# Sixteen antibody variants against a transcriptional regulator from *Corynebacterium matruchotii*

Target, a transcriptional regulator from *Corynebacterium matruchotii*: MSTREWFTNLPGSPSIKWAAETSGVDRDTISRQLKHDQLSAEIVIKLCQALGKSPVDGLVKTGHIVPEDFNGAGIIGALQRATNQQIITEAGRRMENGKTI

Starting antibody, heavy and light variable domains, each numbered sequentially along its chain: VH: QVQLQQPGAELVKPGASVKLSCKASGYTFTKHFMHWVKQRPGRGLEWIGRINPSNDITAYNEKFKSKATLQVDKPSSTAYMQLSSLTSEDSAVYYCARSYIENPFHLDYWGQGTTLTVSS VL: QAVVTQESALTTSPGETVTLTCRSSTGAVTEKQEPNWVQEKPDHLFTGLIGGKFNRTPGVPARFSGSLIGDKAALTITGGQTEDEAIYFCALVYDMVFVFGGGTKLTVL

Here is the predicted structure of the unmutated complex.
Amino acid sequence: MSTREWFTNLPGSPSIKWAAETSGVDRDTISRQLKHDQLSAEIVIKLCQALGKSPVDGLVKTGHIVPEDFNGAGIIGALQRATNQQIITEAGRRMENGKTI
Amino acid sequence: QVQLQQPGAELVKPGASVKLSCKASGYTFTKHFMHWVKQRPGRGLEWIGRINPSNDITAYNEKFKSKATLQVDKPSSTAYMQLSSLTSEDSAVYYCARSYIENPFHLDYWGQGTTLTVSS
Amino acid sequence: QAVVTQESALTTSPGETVTLTCRSSTGAVTEKQEPNWVQEKPDHLFTGLIGGKFNRTPGVPARFSGSLIGDKAALTITGGQTEDEAIYFCALVYDMVFVFGGGTKLTVL
């Protein structure tokens, strides 16, 4: 997934104006980064936080972190360390929110 | 079961401020956005803004940025909206409504609304 | 500024299928506008029916479904019930802001 695709697929019909206001980075800088299929990690993190999305997932999808960087600390490692109750609690939260598991 | 409890009515004078409450129960308060919506007869519904209770990050409809302030009290699982410099145009029913953190634009549960009357 | 337009009123009968629509002044409605459908029953009883990418809120009857039809968002009630008599609002999202339609009064006779 390209960084431009990631940005346009964010929920809420995002604009560059919104991204600038949210990240504190000027519009021209964001526009120039997106033209080159980039967004700085700082911008990605701030946009994710404003939307309640995982900054780590955002950084992976925009190419700042590769899945191998986790080496057991990532999603698979967390699931392996999670208790059965933690897993059941998260599955219930997703079903309550109308998301597919 | 999920409930959003709001007082039924508030009567206030022009020029004053009011703080409307929305007490949440039946779910983890910090795992959902809280939204506020204004309803006037014949004027439909207007979205005012939202707050993420876990980090206090807010977003507002530009029309309401100078009118409304959103806050939460995590210990009591209560969301608040303060409306300032009240006029008759602020007389309306105000709802709180919840959305999913991972899907912030899906409004699922609504409070029964508070009828605000701004009257001399 | 986007203006969201709905039918002012529709009438259906029990067991019939009815479709409510939601149009935007800015152009075609797509998934990116994240259409919401909200039901209002007497005395200010609001229920979120559909949101996100046409996801039904848990507990909402399966007869309610959301879709895109042409350039509009649509709420379809398959096999309508007498208790479905209500006002139905759509909301579309533009630049992180919900914009509500005027509501459709559905009468079930």

Every structure and every outcome described here is computed; nothing has been measured at the bench, so stronger and weaker are predictions throughout.

## Light-chain E to D at position 34 and D to N at position 95

This variant shortens an acid in CDR-L1 and neutralises one in CDR-L3. The modelled interaction stays about the same, so the starting antibody remains the working design. Light-chain E34 packs on the target's P11 and its side chain hydrogen-bonds to the backbone of G12; D34 keeps only the hydrogen bond. Light-chain D95 bonds through its side chain to both the backbone and the side chain of S15, and N95 keeps only the latter. Both replacements remain polar, which may be why the losses cost little.

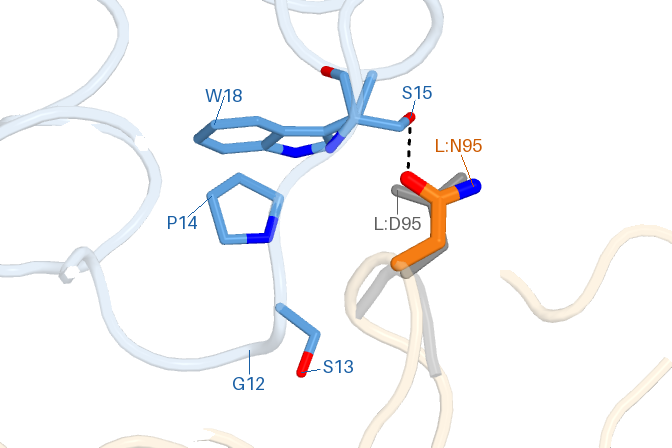
Close-up of light-chain D to N at position 95, with the old side chain in gray, the new one in orange and target residues G12, S13, P14, S15 and W18 in blue. Throughout, dashed lines are the polar contacts of just the one model drawn; a bond that most other predictions lack is treated as absent in the text.

## Heavy-chain H to Y at position 32

A larger aromatic ring replaces histidine in CDR-H1. The modelled interaction is essentially unchanged, and the working design stays as it was. Neither heavy-chain H32 nor Y32 holds a steady contact with the target, so the ring has little to act on. A backbone hydrogen bond from light-chain V93 to the target's S13 disappears, without a visible penalty.

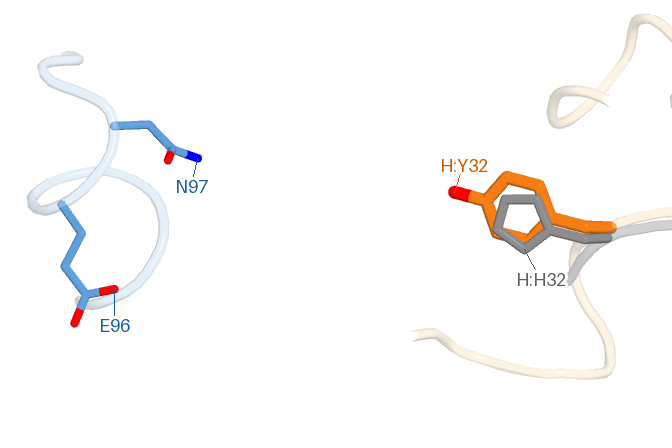
Close-up of heavy-chain H to Y at position 32, with target residues E96 and N97.

## Heavy-chain Y to W at position 27

This edit, also in CDR-H1, swaps one aromatic side chain for a bulkier one. It leaves the modelled interaction about where it was, and the working design does not change. Neither heavy-chain Y27 nor W27 makes a steady target contact. Extra aromatic surface probably brings nothing where it has no lasting partner.

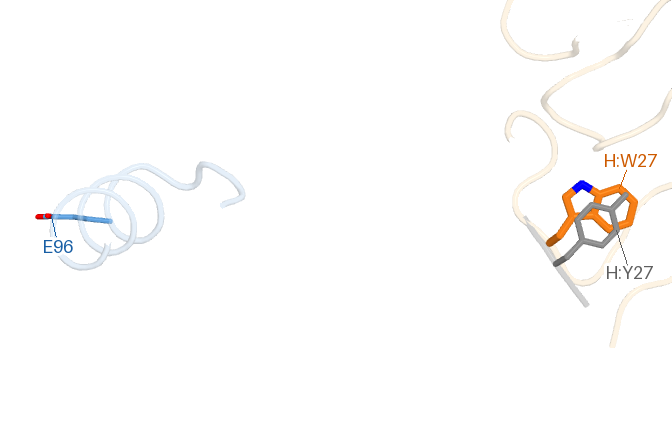
Close-up of heavy-chain Y to W at position 27, with target residue E96.

## Heavy-chain F to I at position 105

Here a CDR-H3 aromatic ring becomes a smaller, branched aliphatic side chain. The modelled interaction gets far weaker, and the working design is kept. Heavy-chain F105 packs on the target's P11 and G12, in the loop that leads towards W18. For I105 the prediction settles on no reliable placement, so its contacts cannot be read. Isoleucine is still hydrophobic, so the likely loss is the broad, flat face of the ring.

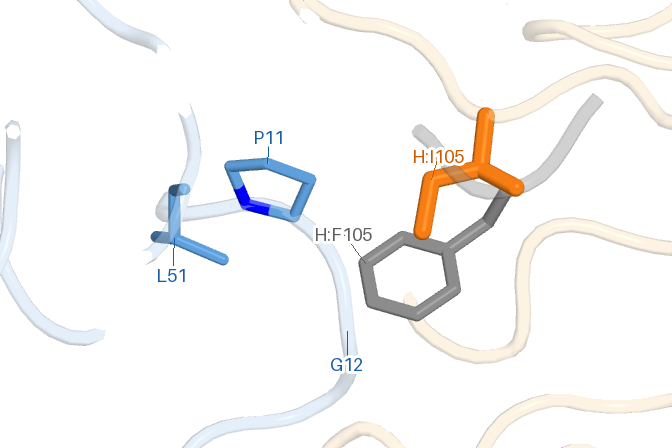
Close-up of heavy-chain F to I at position 105, the variant laid onto the earlier design's pose, with target residues P11, G12 and L51.

## Heavy-chain Y to K at position 27 and light-chain P to R at position 58

Two positive charges enter together, one in CDR-H1 and one in CDR-L2. The modelled interaction holds about level, so the working design stands. None of the four side chains, old or new, touches the target steadily. Elsewhere, light-chain V93 loses its backbone hydrogen bond to S13 and light-chain M96 loses its packing on P11, yet neither change registers in the outcome. The added charges seem to find no firm partner.

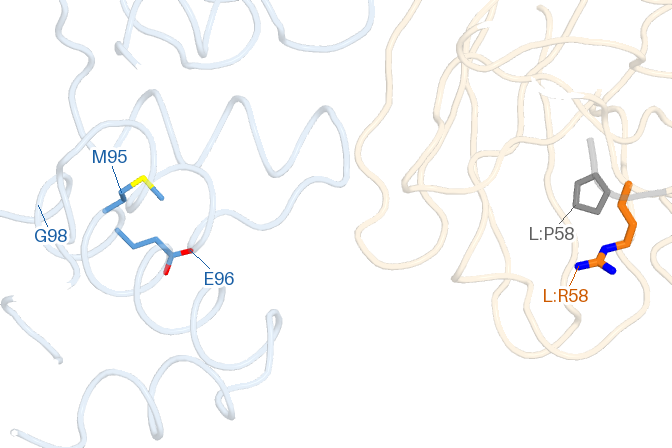
Close-up of light-chain P to R at position 58, with target residues M95, E96 and G98.

## Heavy-chain I to Y at position 57 and I to S at position 101

The first edit is in CDR-H2, the second in CDR-H3. The modelled interaction gets stronger, and this variant becomes the working design. Heavy-chain I57 packs on the target's Q49, while Y57 packs on neighbouring A50. Heavy-chain I101 packs on G52, a contact S101 gives up. Meanwhile the side chain of heavy-chain N55 gains a hydrogen bond to the backbone of Q49, and heavy-chain P104 loses its packing on P11. The larger tyrosine may suit the small alanine surface, but the edits came together and the gain cannot be assigned to either.

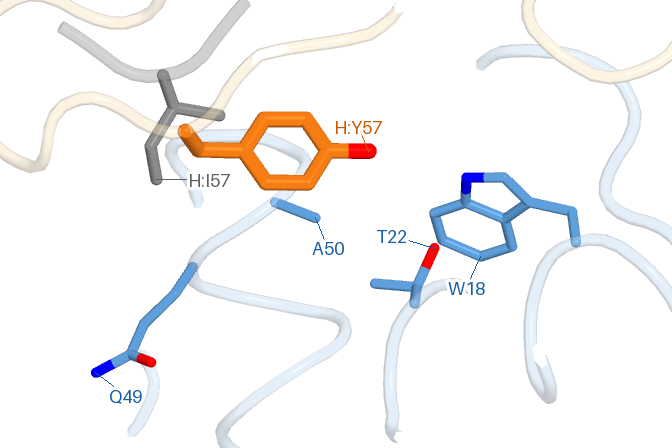
Close-up of heavy-chain I to Y at position 57, with target residues W18, T22, Q49 and A50.

## Light-chain M to V at position 96

A long, flexible CDR-L3 side chain is cut back to a compact one. The modelled interaction strengthens again, and valine is carried forward. Light-chain M96 packs on P11, G12, P14, W18 and L51; V96 gives up P11 and L51 but keeps the other three, along with the backbone hydrogen bond to G12. Light-chain D95 now also packs on S15, while V93 loses its backbone bond to S13. Fewer contacts accompany a better result, perhaps because a small, stiffer side chain sits more cleanly here.

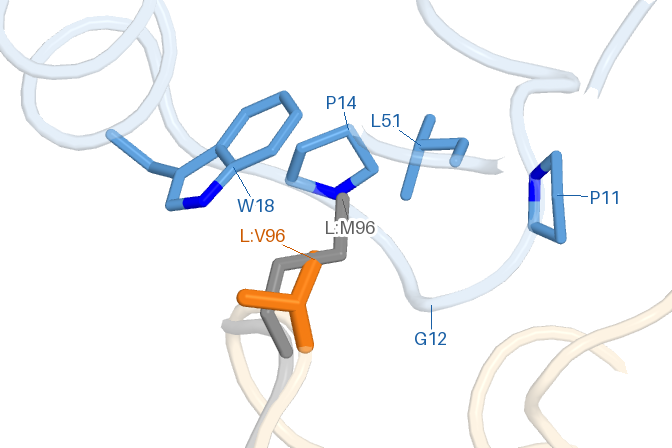
Close-up of light-chain M to V at position 96, with target residues P11, G12, P14, W18 and L51.

## Heavy-chain Y to R at position 57 and light-chain D to N at position 95

This variant puts a positive charge in CDR-H2 and removes a negative one from CDR-L3. The modelled interaction becomes far weaker, and the working design stays put. Heavy-chain Y57 packs on A50; R57 shifts to Q49, and the hydrogen bond from heavy-chain N55 to the backbone of Q49 is lost. Light-chain N95 keeps every contact D95 had, so the contacts do not show what its lost charge costs. The two effects remain tangled.

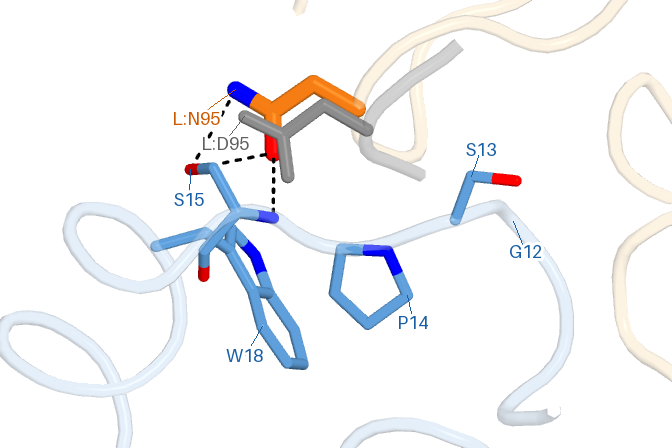
Close-up of light-chain D to N at position 95, the old binder laid onto the new pose, with target residues G12, S13, P14, S15 and W18.

## Heavy-chain Y to R at position 57 and light-chain Y to L at position 94

The same arginine returns, now beside a CDR-L3 edit that trades an aromatic for an aliphatic side chain. The modelled interaction gets weaker, and neither edit is kept. Heavy-chain R57 packs on Q49 and hydrogen-bonds to it, but leaves A50. Light-chain Y94 and L94 both make only slight contact with G12. A new polar bond evidently does not rescue the pair; losing the aromatic packing on A50 may contribute.

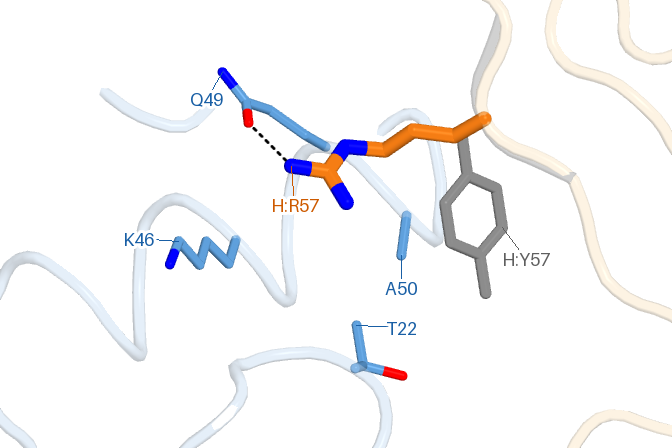
Close-up of heavy-chain Y to R at position 57, the old binder laid onto the new pose, with target residues T22, K46, Q49 and A50.

## Heavy-chain Y to P at position 57 and light-chain V to G at position 93

Both edits remove side-chain bulk, one in CDR-H2 and one in CDR-L3. The modelled interaction gets far weaker, leaving the working design in place. Heavy-chain Y57 packs on A50 and light-chain V93 on G12. Neither P57 nor G93 is placed reliably enough to read its contacts. Losing hydrophobic surface at two sites is a plausible cause, though their shares cannot be separated.

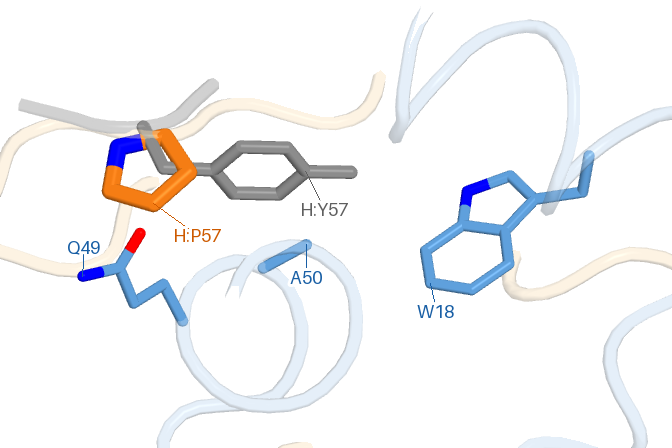
Close-up of heavy-chain Y to P at position 57, the variant laid onto the earlier design's pose, with target residues W18, Q49 and A50.

## Light-chain K to S at position 32 and Q to E at position 33

These neighbouring CDR-L1 edits remove a positive charge and add a negative one. The modelled interaction gets weaker, and the working design is retained. The side chain of light-chain K32 hydrogen-bonds to the backbone of T8, at the target's helix; the short S32 loses that bond and keeps only its own backbone's bond to S13. Light-chain position 33 grazes S13 either way. The lost reach of lysine probably matters, but the added charge could too.

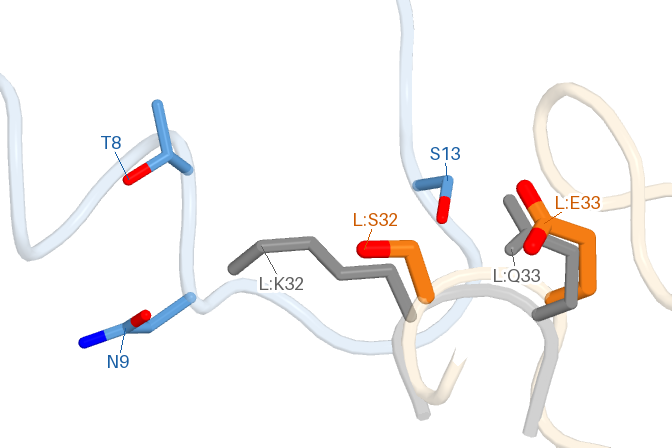
Close-up of light-chain K to S at position 32 and Q to E at position 33, with target residues T8, N9 and S13.

## Light-chain D to A at position 95

This single edit strips the CDR-L3 acid down to a methyl group. The modelled interaction gets far weaker, and aspartate stays. Light-chain D95 packs on S15 and hydrogen-bonds to its backbone and side chain; A95 loses all of this, keeping only backbone bonds, to G12 and S13. The side-chain bond from light-chain E34 to the backbone of G12 goes as well. Alanine has no polar group to replace what aspartate offers S15.

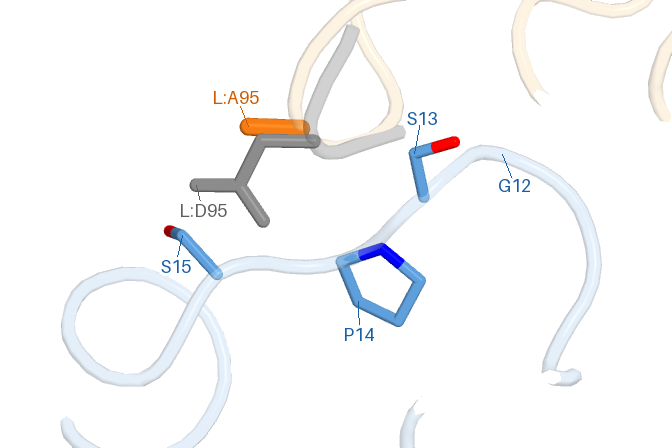
Close-up of light-chain D to A at position 95, the old binder laid onto the new pose, with target residues G12, S13, P14 and S15.

## Heavy-chain F to L at position 33 and Y to Q at position 57

Two aromatic rings are lost, from CDR-H1 and CDR-H2. The modelled interaction weakens, so both rings stay in the working design. Heavy-chain F33 packs on L51 and G52, where L33 has only a faint touch. Q57 still packs on A50 and adds Q49. Heavy-chain R50 gains a hydrogen bond to the backbone of A50, and P104 regains packing on P11, yet these do not compensate. Less aromatic surface is the likely common thread.

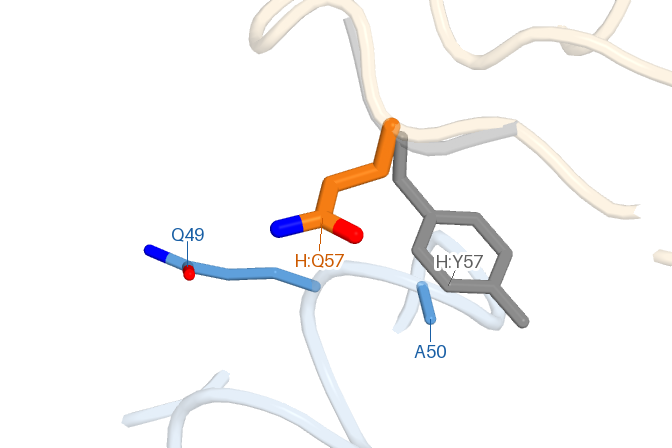
Close-up of heavy-chain Y to Q at position 57, the old binder laid onto the new pose, with target residues Q49 and A50.

## Heavy-chain P to Y at position 104

A compact, rigid CDR-H3 residue gives way to a large aromatic one. The modelled interaction gets far weaker, and proline remains. Heavy-chain P104 packs on L51, whereas Y104 finds no steady contact. Its neighbour F105 also loses its packing on L51. The extra bulk probably disturbs this part of the loop.

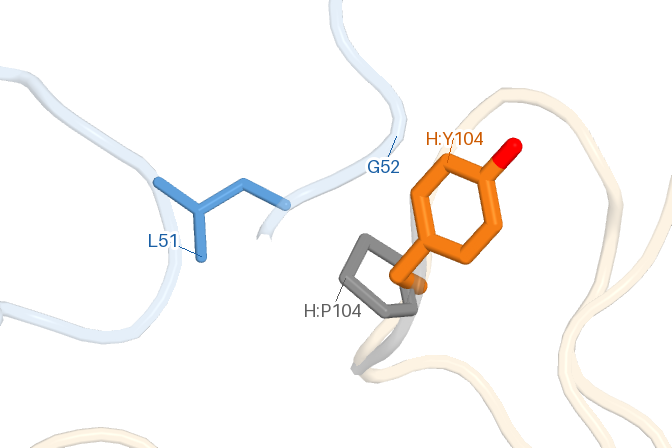
Close-up of heavy-chain P to Y at position 104, the old binder laid onto the new pose, with target residues L51 and G52.

## Light-chain D to H at position 95

The CDR-L3 acid is now exchanged for a bulkier ring without its negative charge. The modelled interaction again gets far weaker, and the working design holds. Light-chain H95 still packs on S15 but loses both side-chain hydrogen bonds to it, making one to the backbone of S13 instead. Light-chain E34 also loses its packing on P11. Being polar is apparently not enough; the small acid seems to suit S15 better.

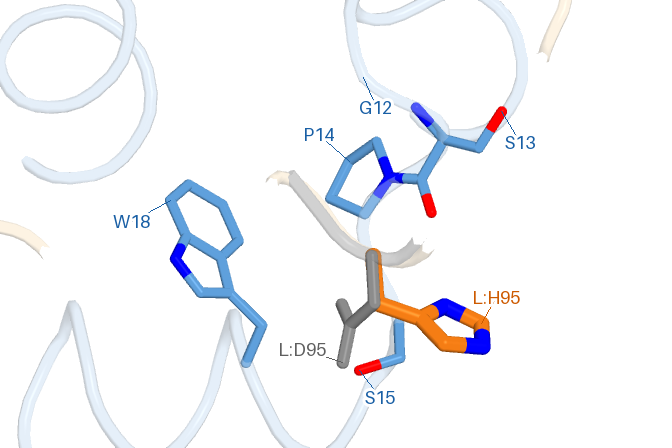
Close-up of light-chain D to H at position 95, with target residues G12, S13, P14, S15 and W18.

## Heavy-chain Y to L at position 100 and light-chain V to I at position 93

An aromatic side chain in CDR-H3 becomes aliphatic, and a CDR-L3 valine grows slightly. The modelled interaction gets stronger, and both edits enter the working design. Neither heavy-chain Y100 nor L100 contacts the target steadily, while light-chain V93 and I93 both pack on G12. Isoleucine's extra hydrophobic surface may help, but the listed contacts do not explain the gain, and the edits are not separated.

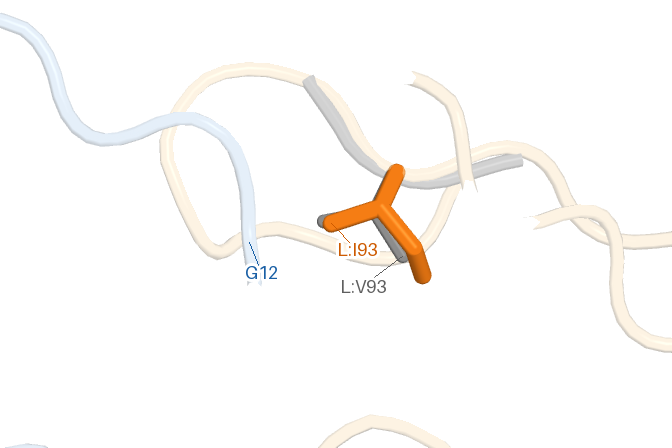
Close-up of light-chain V to I at position 93, the old binder laid onto the new pose, with target residue G12.

## The final design

That last variant is the overall best, with a modelled interaction far stronger than the starting antibody's. It carries five edits: heavy-chain I57Y, Y100L and I101S, and light-chain V93I and M96V.

Final antibody, heavy and light variable domains: VH: QVQLQQPGAELVKPGASVKLSCKASGYTFTKHFMHWVKQRPGRGLEWIGRINPSNDYTAYNEKFKSKATLQVDKPSSTAYMQLSSLTSEDSAVYYCARSLSENPFHLDYWGQGTTLTVSS VL: QAVVTQESALTTSPGETVTLTCRSSTGAVTEKQEPNWVQEKPDHLFTGLIGGKFNRTPGVPARFSGSLIGDKAALTITGGQTEDEAIYFCALIYDVVFVFGGGTKLTVL

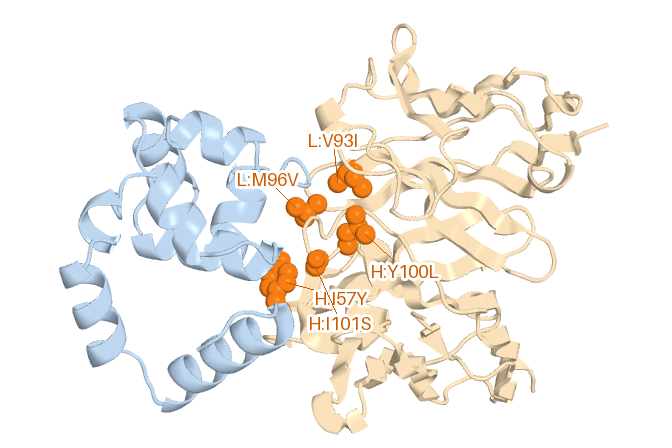
The whole final complex, with the target in pale blue, the binder in pale orange, and the side chains that differ from the start as orange spheres.

## What this target wants from a binder

The predictions favor a hydrophobic heavy-chain surface against P11, G12, A50 and L51. F105 is the clearest requirement, since isoleucine alone costs a great deal there. P104 should stay compact. Aromatic residues at 33 and 57 look favorable, and arginine, proline and glutamine at 57 all accompany losses, but always alongside a second edit.

On the light chain, the predictions favor aspartate at 95, facing S15: alanine and histidine each fail to replace it, while asparagine gives mixed results in combined variants. Position 96 favors compact valine over methionine. Position 93 seems to want a branched hydrophobic residue against G12, and lysine at 32 is probably worth keeping for its reach to T8, though both rest on paired edits.

Avoid trading these packing or hydrogen-bonding side chains for ones that cannot do the same job, and expect little from heavy-chain positions 27 and 32, where the substitutions tried change almost nothing.